The target was 4-oxalocrotonate tautomerase: MPLARISVSHDTTDAALRAISDTVYEAMISVANVPLNDKFQILSRHAKGELIYPENGFLGVTYSDNIVFIQITWNAGRTAEIKKAFYRAVVDGIHTRSGLRKEDIIINLVEVQRENWSFGNGEMAFPPT

The starting design was a 63-residue minibinder: MVIRADSPEEFERLAAERRRRAREAGLPEPVEAKNERGQPVIVFVLPKEETGEPGLVSLRLRD

A model of the two together, with the target as the first chain:
Amino acid sequence: MPLARISVSHDTTDAALRAISDTVYEAMISVANVPLNDKFQILSRHAKGELIYPENGFLGVTYSDNIVFIQITWNAGRTAEIKKAFYRAVVDGIHTRSGLRKEDIIINLVEVQRENWSFGNGEMAFPPT
Amino acid sequence: MVIRADSPEEFERLAAERRRRAREAGLPEPVEAKNERGQPVIVFVLPKEETGEPGLVSLRLRD
């Protein structure tokens, strides 16, 4: 059950933002084995200066003001191979559909336990067995 | 979209066809991985039938 937080610059076009949102969801389904109806996303546009990155790059990657942060909270248990495939599928899909630079797409996965989810009414959605 | 092949032979046939379609369309090489059971998963960027716009399609063996 994933939650995606997607942060883009204020001047990101609606078409590009849709491409990002659609690609993340499609990768959840096609790579990460997420059920078809499990779509929860927060899309946020940020003013100039509110998306901060290392000016001189990081780990051999140089960024631009078109940087996109994608933070995904999902249940633990997926392999490193699936995670690598997920990163590449997301980046390739976004680049193909929007033209955004692959270097500008940052993905962070936050793994949680099933009991860490409440989907309303103050109830634990997936109690421990 | 997820495509589930009924046999290893069908998996290879579908994979070959989709690699060709992606290449002919100028789309990225597919991403290959193995799931937790060691089974292959291939993820393609392919044109959608209805719109022609690119979308993600995975290919895997049926459980």
């Amino acid at each position: 059950m994933p939650l995606a937080r997607i942060s883009v610059s204020h001047d990101t076009t609606d078409a590009a933002l849709r491409a990002i949102s659609d690609t993340v969801y499609e990768a959840m389904i096609s790579v990460a084995n997420v059920p078809l109806n499990d779509k929860f996303q927060i899309l946020s546009r940020h003013a100039k200066g509110e998306l901060i990155y290392p000016e001189n790059g990081f780990l051999g990657v140089t960024y631009s003001d078109n940087i996109v942060f994608i933070q995904i909270t999902w249940n633990a248990g997926r392999t490193a191979e699936i995670k690598k495939a997920f990163y590449r599928a997301v980046v390739d899909g976004i680049h193909t559909r929007s033209g955004l630079r692959k270097e500008d797409i940052i993905i962070n996965l936050v793994e949680v336990q099933r009991e860490n989810w409440s989907f309303g009414n103050g109830e634990m959605a997936f109690p421990p067995t | 979209m997820v495509i589930r092949a009924d046999s290893p032979e069908e998996f290879e046939r579908l994979a070959a066809e989709r690699r060709r379609r992606a290449r002919e369309a100028g789309l990225p090489e597919p991403v290959e991985a193995k799931n937790e059971r060691g089974q292959p998963v291939i993820v393609f960027v392919l044109p959608k039938e209805e719109t022609g716009e690119p979308g993600l399609v995975s290919l895997r063996l049926r459980d």

The site was a mostly helical surface formed by two stretches of the target, roughly Thr23 to Asn33 and Gly77 to Arg97. It mixed small nonpolar residues such as Ala27, Ala85 and Ala89 with charged ones such as Glu26, Glu81 and Asp92. The binder met it mainly with its second, third and fourth strands and nearby loops.

A script chose the mutations, applying each step to the template, meaning the best design so far. All structures and binding outcomes were predictions, untested by experiment.

## Step 1: position 34

Lysine 34, on the binder's second strand, was mutated to phenylalanine. It had made a backbone hydrogen bond to target Glu81. Against the starting template, the prediction came out far worse. The variant could not be placed reliably on the target, so there were no contacts to explain the loss.

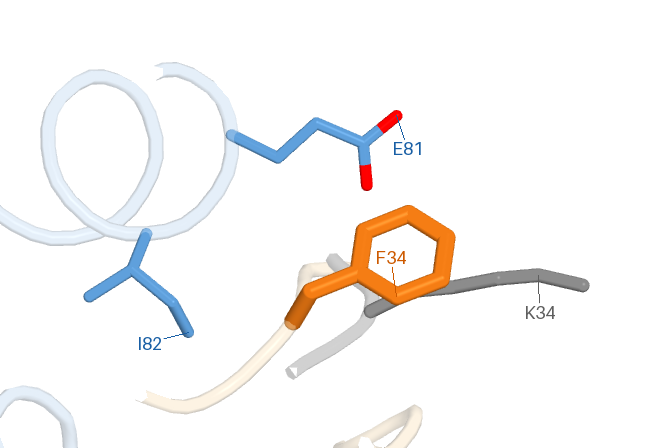
Lysine 34 to phenylalanine, laid onto the earlier design's pose, with the old side chain gray, the new one orange, and target Glu81 and Ile82 blue. These views use one predicted model apiece and draw its polar contacts as dashes; some don't hold up in repeat predictions, and the text doesn't count them.

## Step 2: position 33

Alanine 33, on the same strand, was mutated to phenylalanine. It had only grazed target Glu81, Ile82 and Ala85. What this did, basically, was boost predicted binding, and the variant became the template. The ring packed against all three residues and target Val31, probably filling a nonpolar space that a methyl group had left open. Elsewhere, binder Glu36 gained contact with target Ile82, while binder Ser58 lost its hydrogen bond to target Ser30.

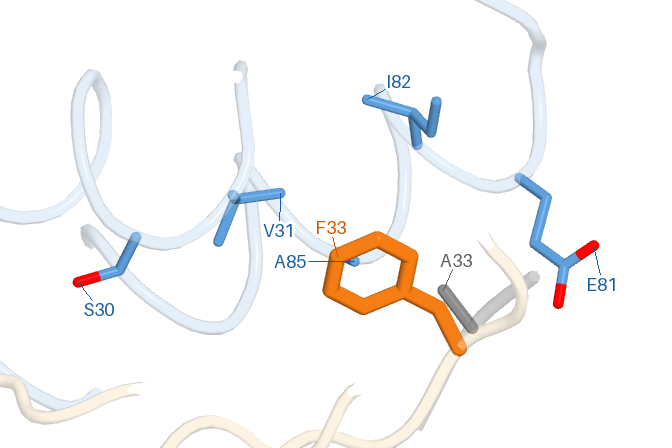
Alanine 33 to phenylalanine, with target Val31, Glu81, Ile82 and Ala85.

## Step 3: positions 34 and 36

Two mutations came together: lysine 34 to arginine and, in the following loop, glutamate 36 to glutamine. Lys34 had made the backbone bond to target Glu81, and Glu36 had rested against target Ile82. The pair was predicted to strengthen binding, and both entered the template. Both contacts survived, and Gln36 added a hydrogen bond to the backbone of target Gly77. This step alone could not show which mutation mattered.

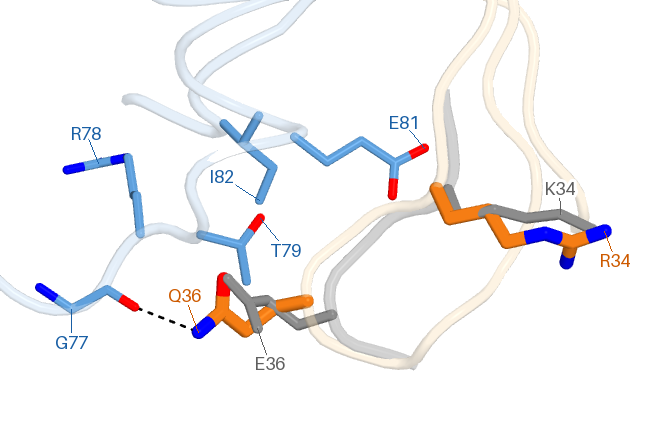
Lysine 34 to arginine and glutamate 36 to glutamine, with target Gly77, Glu81 and Ile82.

## Step 4: position 55

Glycine 55, on the binder's fourth strand, was mutated to aspartate. It had only brushed target Glu26 and Arg97. Binding-wise, the variant was predicted to be impaired. Asp55 formed a salt bridge with Arg97 but sat near the negative Glu26, which lost its own salt bridge to binder Lys48. The repulsion and the lost pairing probably outweighed the new one.

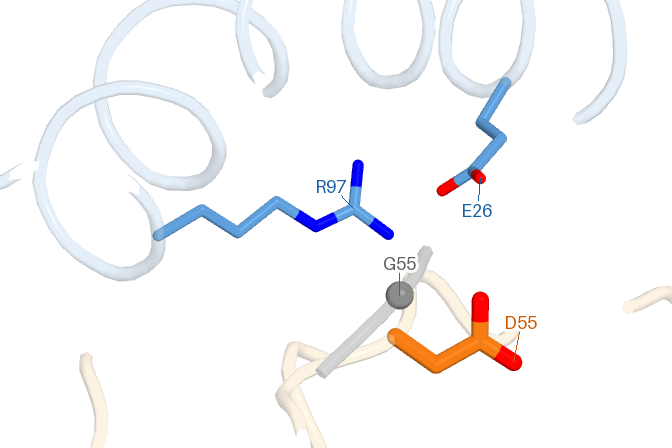
Glycine 55 to aspartate, with target Glu26 and Arg97.

## Step 5: position 31

The binder's valine 31, which lay on the second strand against target Ala85 and Arg88, was mutated to isoleucine. Against the template, the computed result was about equivalent, and valine stayed. Ile31 kept both contacts and reached target Ala89, so there seemed to be room for an extra carbon but little reward for it.

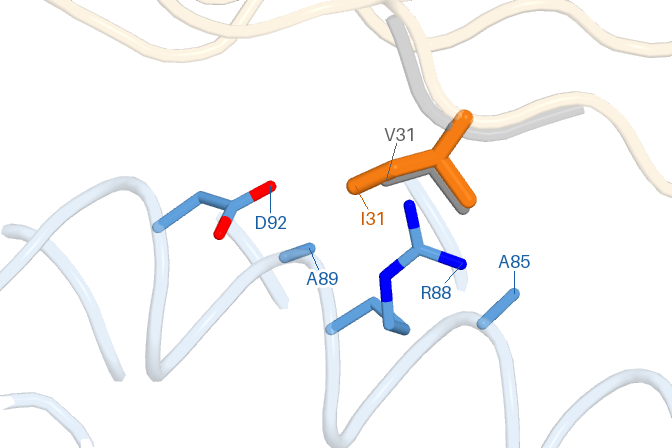
Binder valine 31 to isoleucine, with target Ala85, Arg88 and Ala89.

## Step 6: position 28

Proline 28, in a binder loop touching target Asp92 and Thr96, was mutated to tyrosine. The effect was to cut predicted binding sharply. Tyr28 traded those partners for target His95 and Lys102, hydrogen bonding to the histidine. These contacts apparently could not replace proline's compact fit or its restraint of the loop.

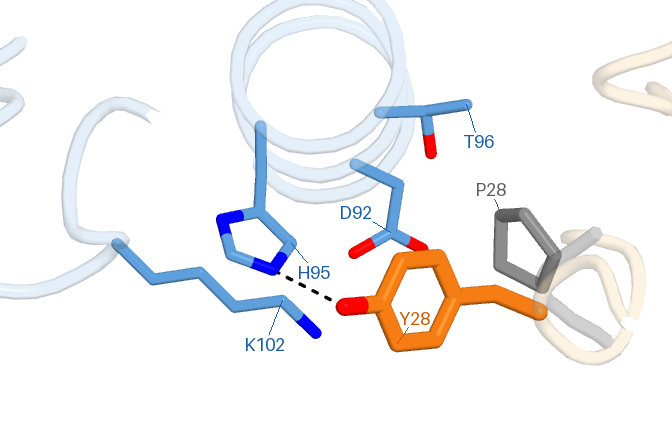
Proline 28 to tyrosine, with target Asp92, His95, Thr96 and Lys102.

## Step 7: positions 56 and 60

The fourth strand took two mutations, leucine 56 to isoleucine and arginine 60 to alanine. Leu56 had nestled against target Glu26, Ala27 and Ala89, with a backbone bond to Glu26, while Arg60 had hydrogen bonded to the backbone of target Ser30. The pair was predicted to weaken binding.

Ile56 kept Glu26 and gained target Thr23 and a backbone bond to Ser30, but left both alanines. Ala60 made no lasting contact. Isoleucine branches closer to the backbone and may have fitted less well, though the two effects were not separated.

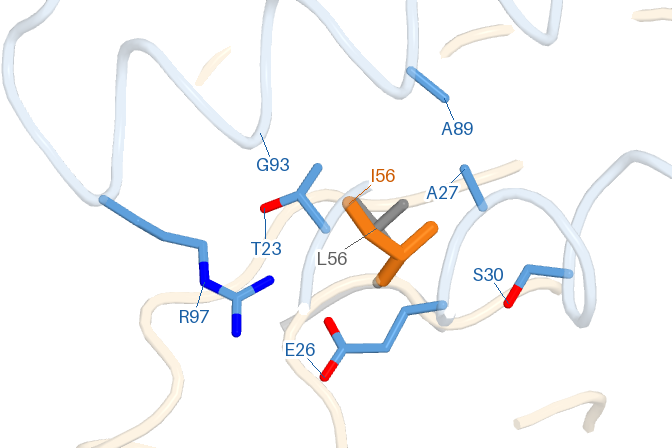
Leucine 56 to isoleucine, with target Thr23, Glu26, Ala27, Ser30 and Ala89.

## Step 8: position 30

Proline 30, a binder loop residue that scarcely reached target Arg88, was mutated to leucine. In predicted binding, the variant was severely impaired. Leu30 made a backbone bond to Arg88 and packed against target Ala89 and Asp92, while binder Pro54 came away from target Thr96. The proline may have mattered more for the loop's shape than for anything it touched.

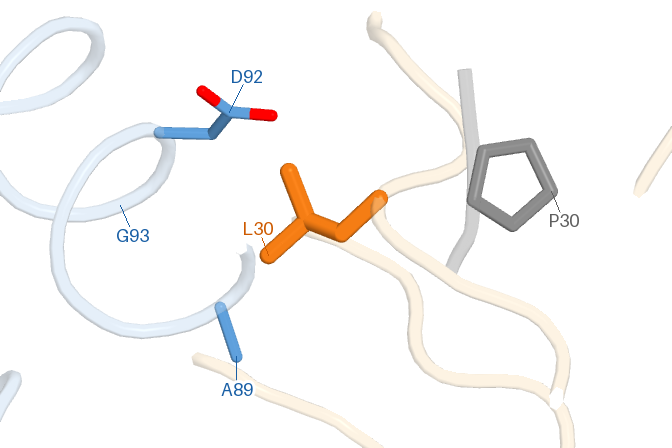
Proline 30 to leucine, with target Ala89, Asp92 and Gly93.

## Step 9: positions 33 and 34

This step combined phenylalanine 33 to tryptophan with arginine 34 to alanine. Phe33 had sat among target Val31, Glu81, Ile82 and Ala85, and Arg34 had held the backbone bond to Glu81. Against the template, the prediction was far worse. Trp33 lost Ile82, Ala34 hardly met Glu81, and binder Gln36 lost its bond to target Gly77. An oversized ring, the shortened neighbor, or both could have unsettled this strand.

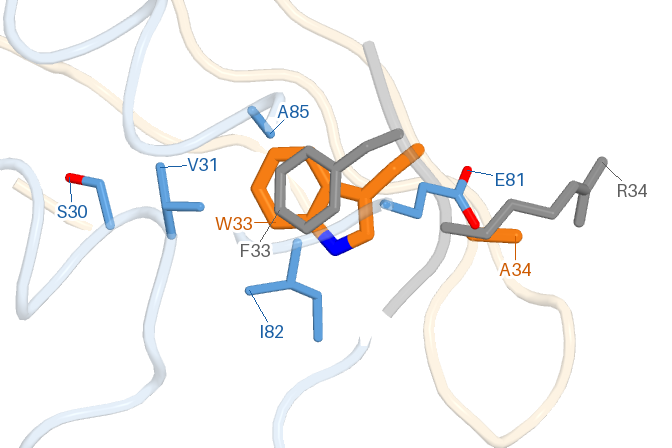
Phenylalanine 33 to tryptophan and arginine 34 to alanine, with target Val31, Glu81, Ile82 and Ala85.

## Step 10: position 56

Leucine 56, seated against target Glu26, Ala27 and Ala89, was mutated to tyrosine. What this did was greatly reduce modelled binding. Tyr56 reached target Ser30 and Arg97 and hydrogen bonded to the backbone of Ala89, but the backbone bond to Glu26 disappeared. Binder Val45 and Pro54 also left target Thr96, suggesting that the ring was too large to fit without displacing its neighbors.

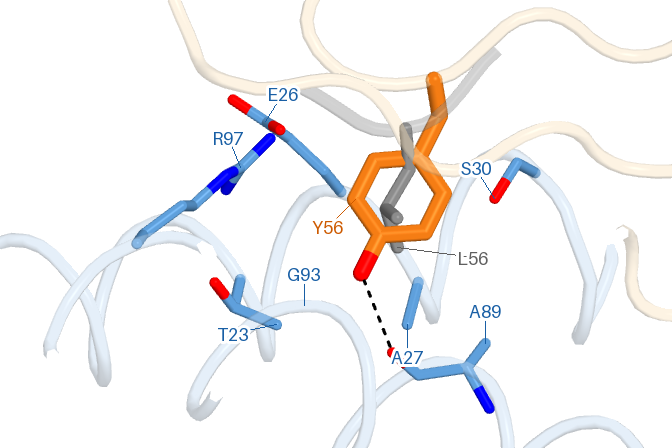
Leucine 56 to tyrosine, with target Glu26, Ala27, Ser30, Ala89 and Arg97.

## Step 11: position 28

Proline 28, still against target Asp92 and Thr96, was mutated to histidine. The computed expectation was weaker binding. His28 kept Asp92 and hydrogen bonded to target Thr96 and Lys102. As with tyrosine, new polar contacts did not seem to make up for proline's rigid ring.

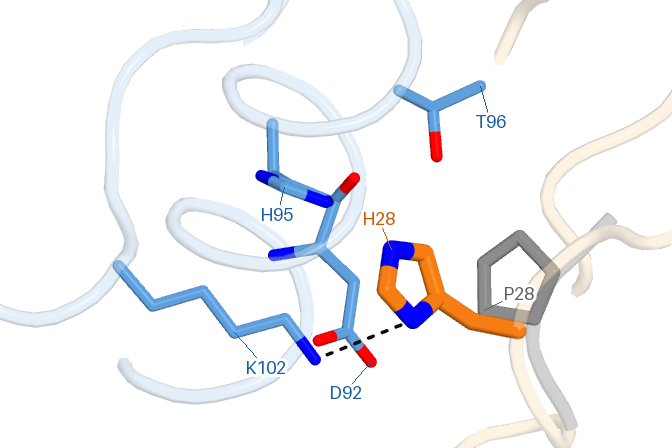
Proline 28 to histidine, with target Asp92, Thr96 and Lys102.

## Step 12: position 36

Glutamine 36 was mutated to tryptophan. It had bonded to the backbone of target Gly77 and leaned on target Ile82. Binding-wise, the modelled variant was impaired. Trp36 lost the hydrogen bond and only skimmed Ile82, probably because the bulky ring could not settle where the slimmer side chain had.

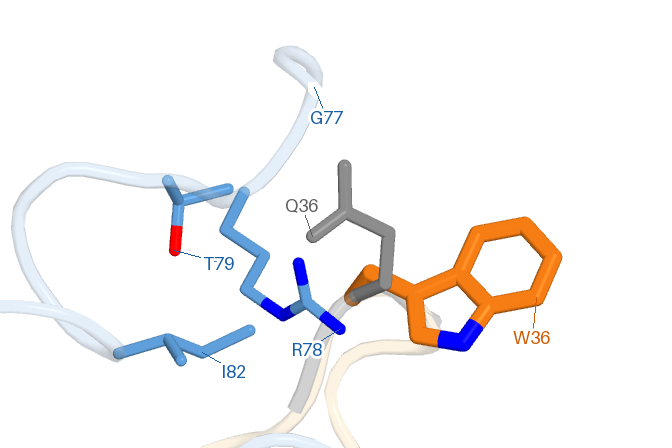
Glutamine 36 to tryptophan, with target Gly77, Thr79 and Ile82.

## Step 13: position 54

Proline 54, on the fourth strand, was mutated to isoleucine. It had touched target Thr96 and made a backbone bond to target Arg97. Against the template, the prediction was better, and the mutation was carried forward. Ile54 kept the bond and shifted its packing to Arg97, while binder Val45 gained target Asp92. Isoleucine suits strands and can lie along arginine's nonpolar stem, and either property may have helped.

Binder Val43 lost contact with target Val31, as it had in several poorer variants, so that loss alone was unlikely to explain them.

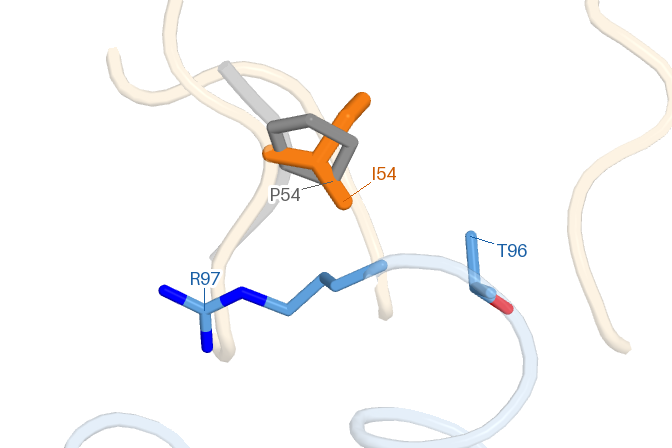
Proline 54 to isoleucine, with target Thr96 and Arg97.

## Step 14: position 56

Leucine 56, still packed against target Glu26, Ala27 and Ala89, was mutated to histidine. The effect was a steep fall in predicted binding. His56 kept leucine's contacts and added hydrogen bonds to target Ser30 and the backbones of both alanines, so the contacts alone did not explain it. One possibility was the cost of burying a polar ring in a largely nonpolar spot.

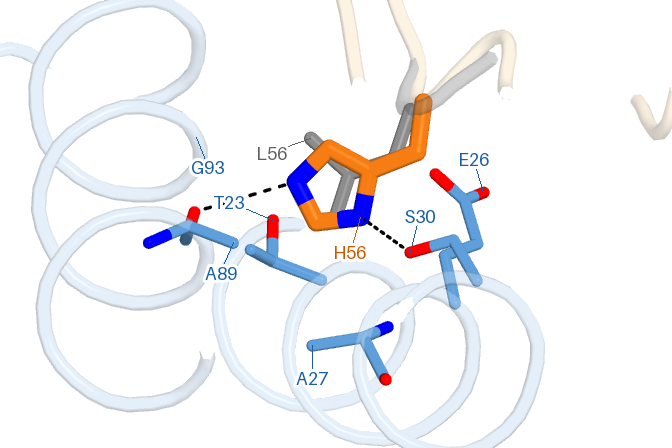
Leucine 56 to histidine, with target Glu26, Ala27, Ser30 and Ala89.

## Step 15: position 28

Proline 28 to tyrosine recurred, now on the Ile54 template, where the proline rested only on target Asp92. It was predicted to weaken binding greatly. Tyr28 again reached target His95 and Lys102, this time without giving up Asp92. That pointed toward loop shape or bulk as the cause, more than a lost contact.

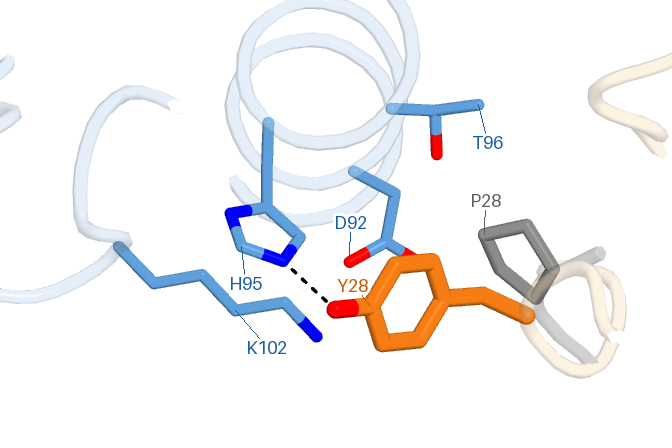
Proline 28 to tyrosine, with target Asp92, His95 and Lys102.

## Step 16: position 33

Phenylalanine 33, set among target Val31, Glu81, Ile82 and Ala85, was mutated to asparagine. In computed binding, the variant was badly impaired. Asn33 retained only Ala85. Binder Arg34 also lost its bond to Glu81, and binder Gln36 left Ile82, suggesting that the phenyl ring had anchored the whole segment.

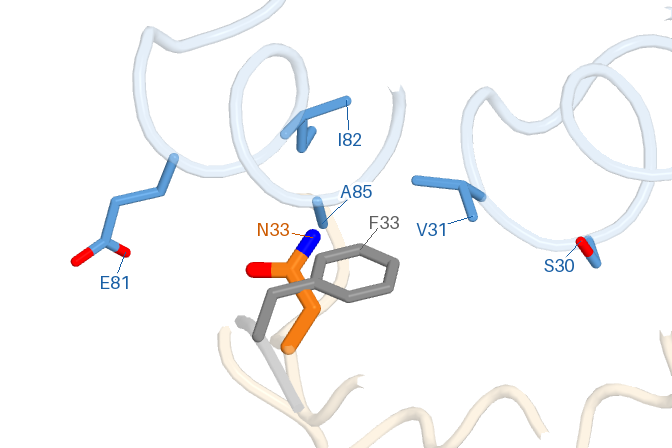
Phenylalanine 33 to asparagine, with target Val31, Glu81, Ile82 and Ala85.

## Step 17: position 60

Arginine 60, hydrogen bonded to the backbone of target Ser30, was mutated to serine. Against the template, the prediction was roughly equivalent, and arginine stayed. Ser60 had no stable contact with the target. The bond therefore looked dispensable, which made Ile56 the likelier cause of the decline in step 7.

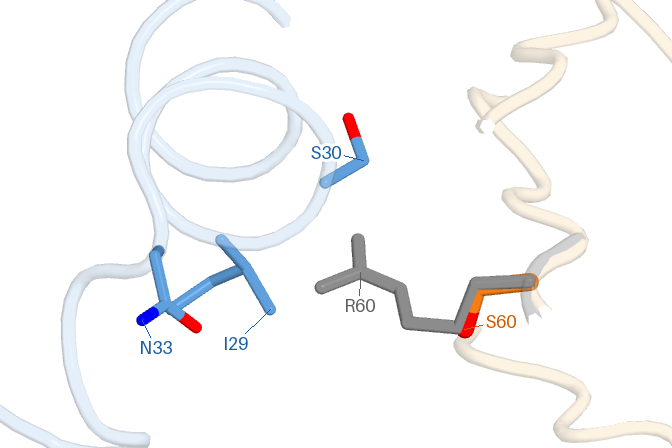
Arginine 60 to serine, with target Ile29, Ser30 and Asn33.

## Step 18: position 36

Glutamine 36, in contact with target Gly77 and Ile82, was mutated back to glutamate. This basically left predicted binding as it was, and the template kept glutamine. Glu36 held Ile82 but lost the bond to Gly77, which thus seemed to contribute little. The gain in step 3 may have owed more to binder Arg34, although its contacts did not show why and the template had since changed.

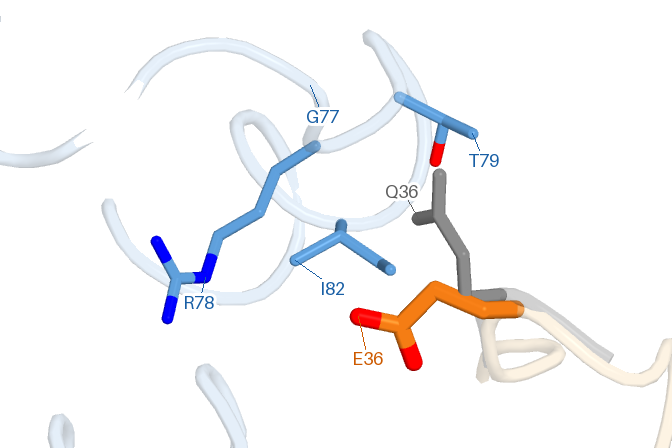
Glutamine 36 to glutamate, with target Gly77, Thr79 and Ile82.

## Step 19: position 58

Serine 58, on the fourth strand against target Ser30, was mutated to histidine. Binding was predicted to be about unchanged, and serine stayed. His58 touched the same residue and gained no other, so its extra bulk probably lay outside the tightly packed region.

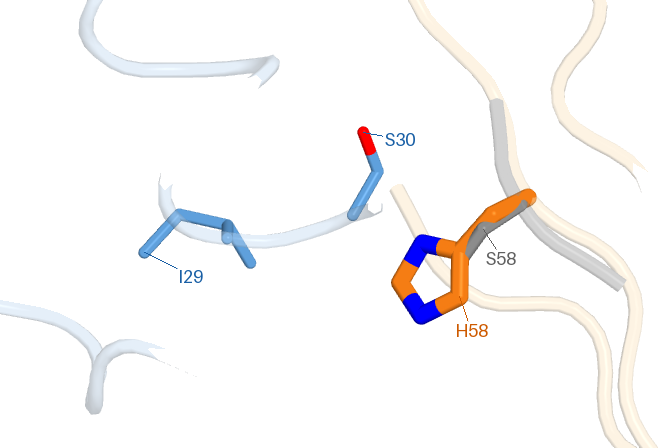
Serine 58 to histidine, with target Ile29 and Ser30.

## The final design

The best design was the template from step 13: MVIRADSPEEFERLAAERRRRAREAGLPEPVEFRNQRGQPVIVFVLPKEETGEIGLVSLRLRD

It carried alanine 33 to phenylalanine, lysine 34 to arginine, glutamate 36 to glutamine and proline 54 to isoleucine. Its interface was modelled with confidence, and its predicted binding was far better than that of the start.

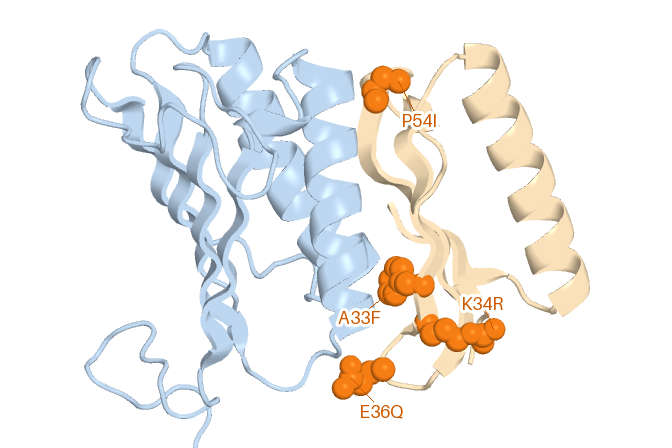
The final complex, with the target pale blue, the binder pale orange, and the side chains that differ from the start as orange spheres.

## What the predictions favored

The predictions favored two well-fitted hydrophobic anchors on the binder: phenylalanine at 33, against target Val31, Glu81, Ile82 and Ala85, and leucine at 56, against target Glu26, Ala27 and Ala89. Small or polar residues fared worse at 33, as did polar rings at 56. Tryptophan at 33 and isoleucine at 56 also looked unfavorable, though each was tried only alongside another mutation.

Around these anchors, they favored isoleucine at binder position 54 against target Arg97, arginine at 34 on less direct evidence, and glutamine or glutamate over tryptophan at 36 beside target Ile82. Binder positions 31, 58 and 60 each tolerated the single substitution tested alone there.

They disfavored replacing the binder's loop prolines at 28 and 30, or placing an acid at 55 near target Glu26. Several poorer variants gained hydrogen bonds, so fit and backbone shape appeared to matter more at this site than added polar contacts.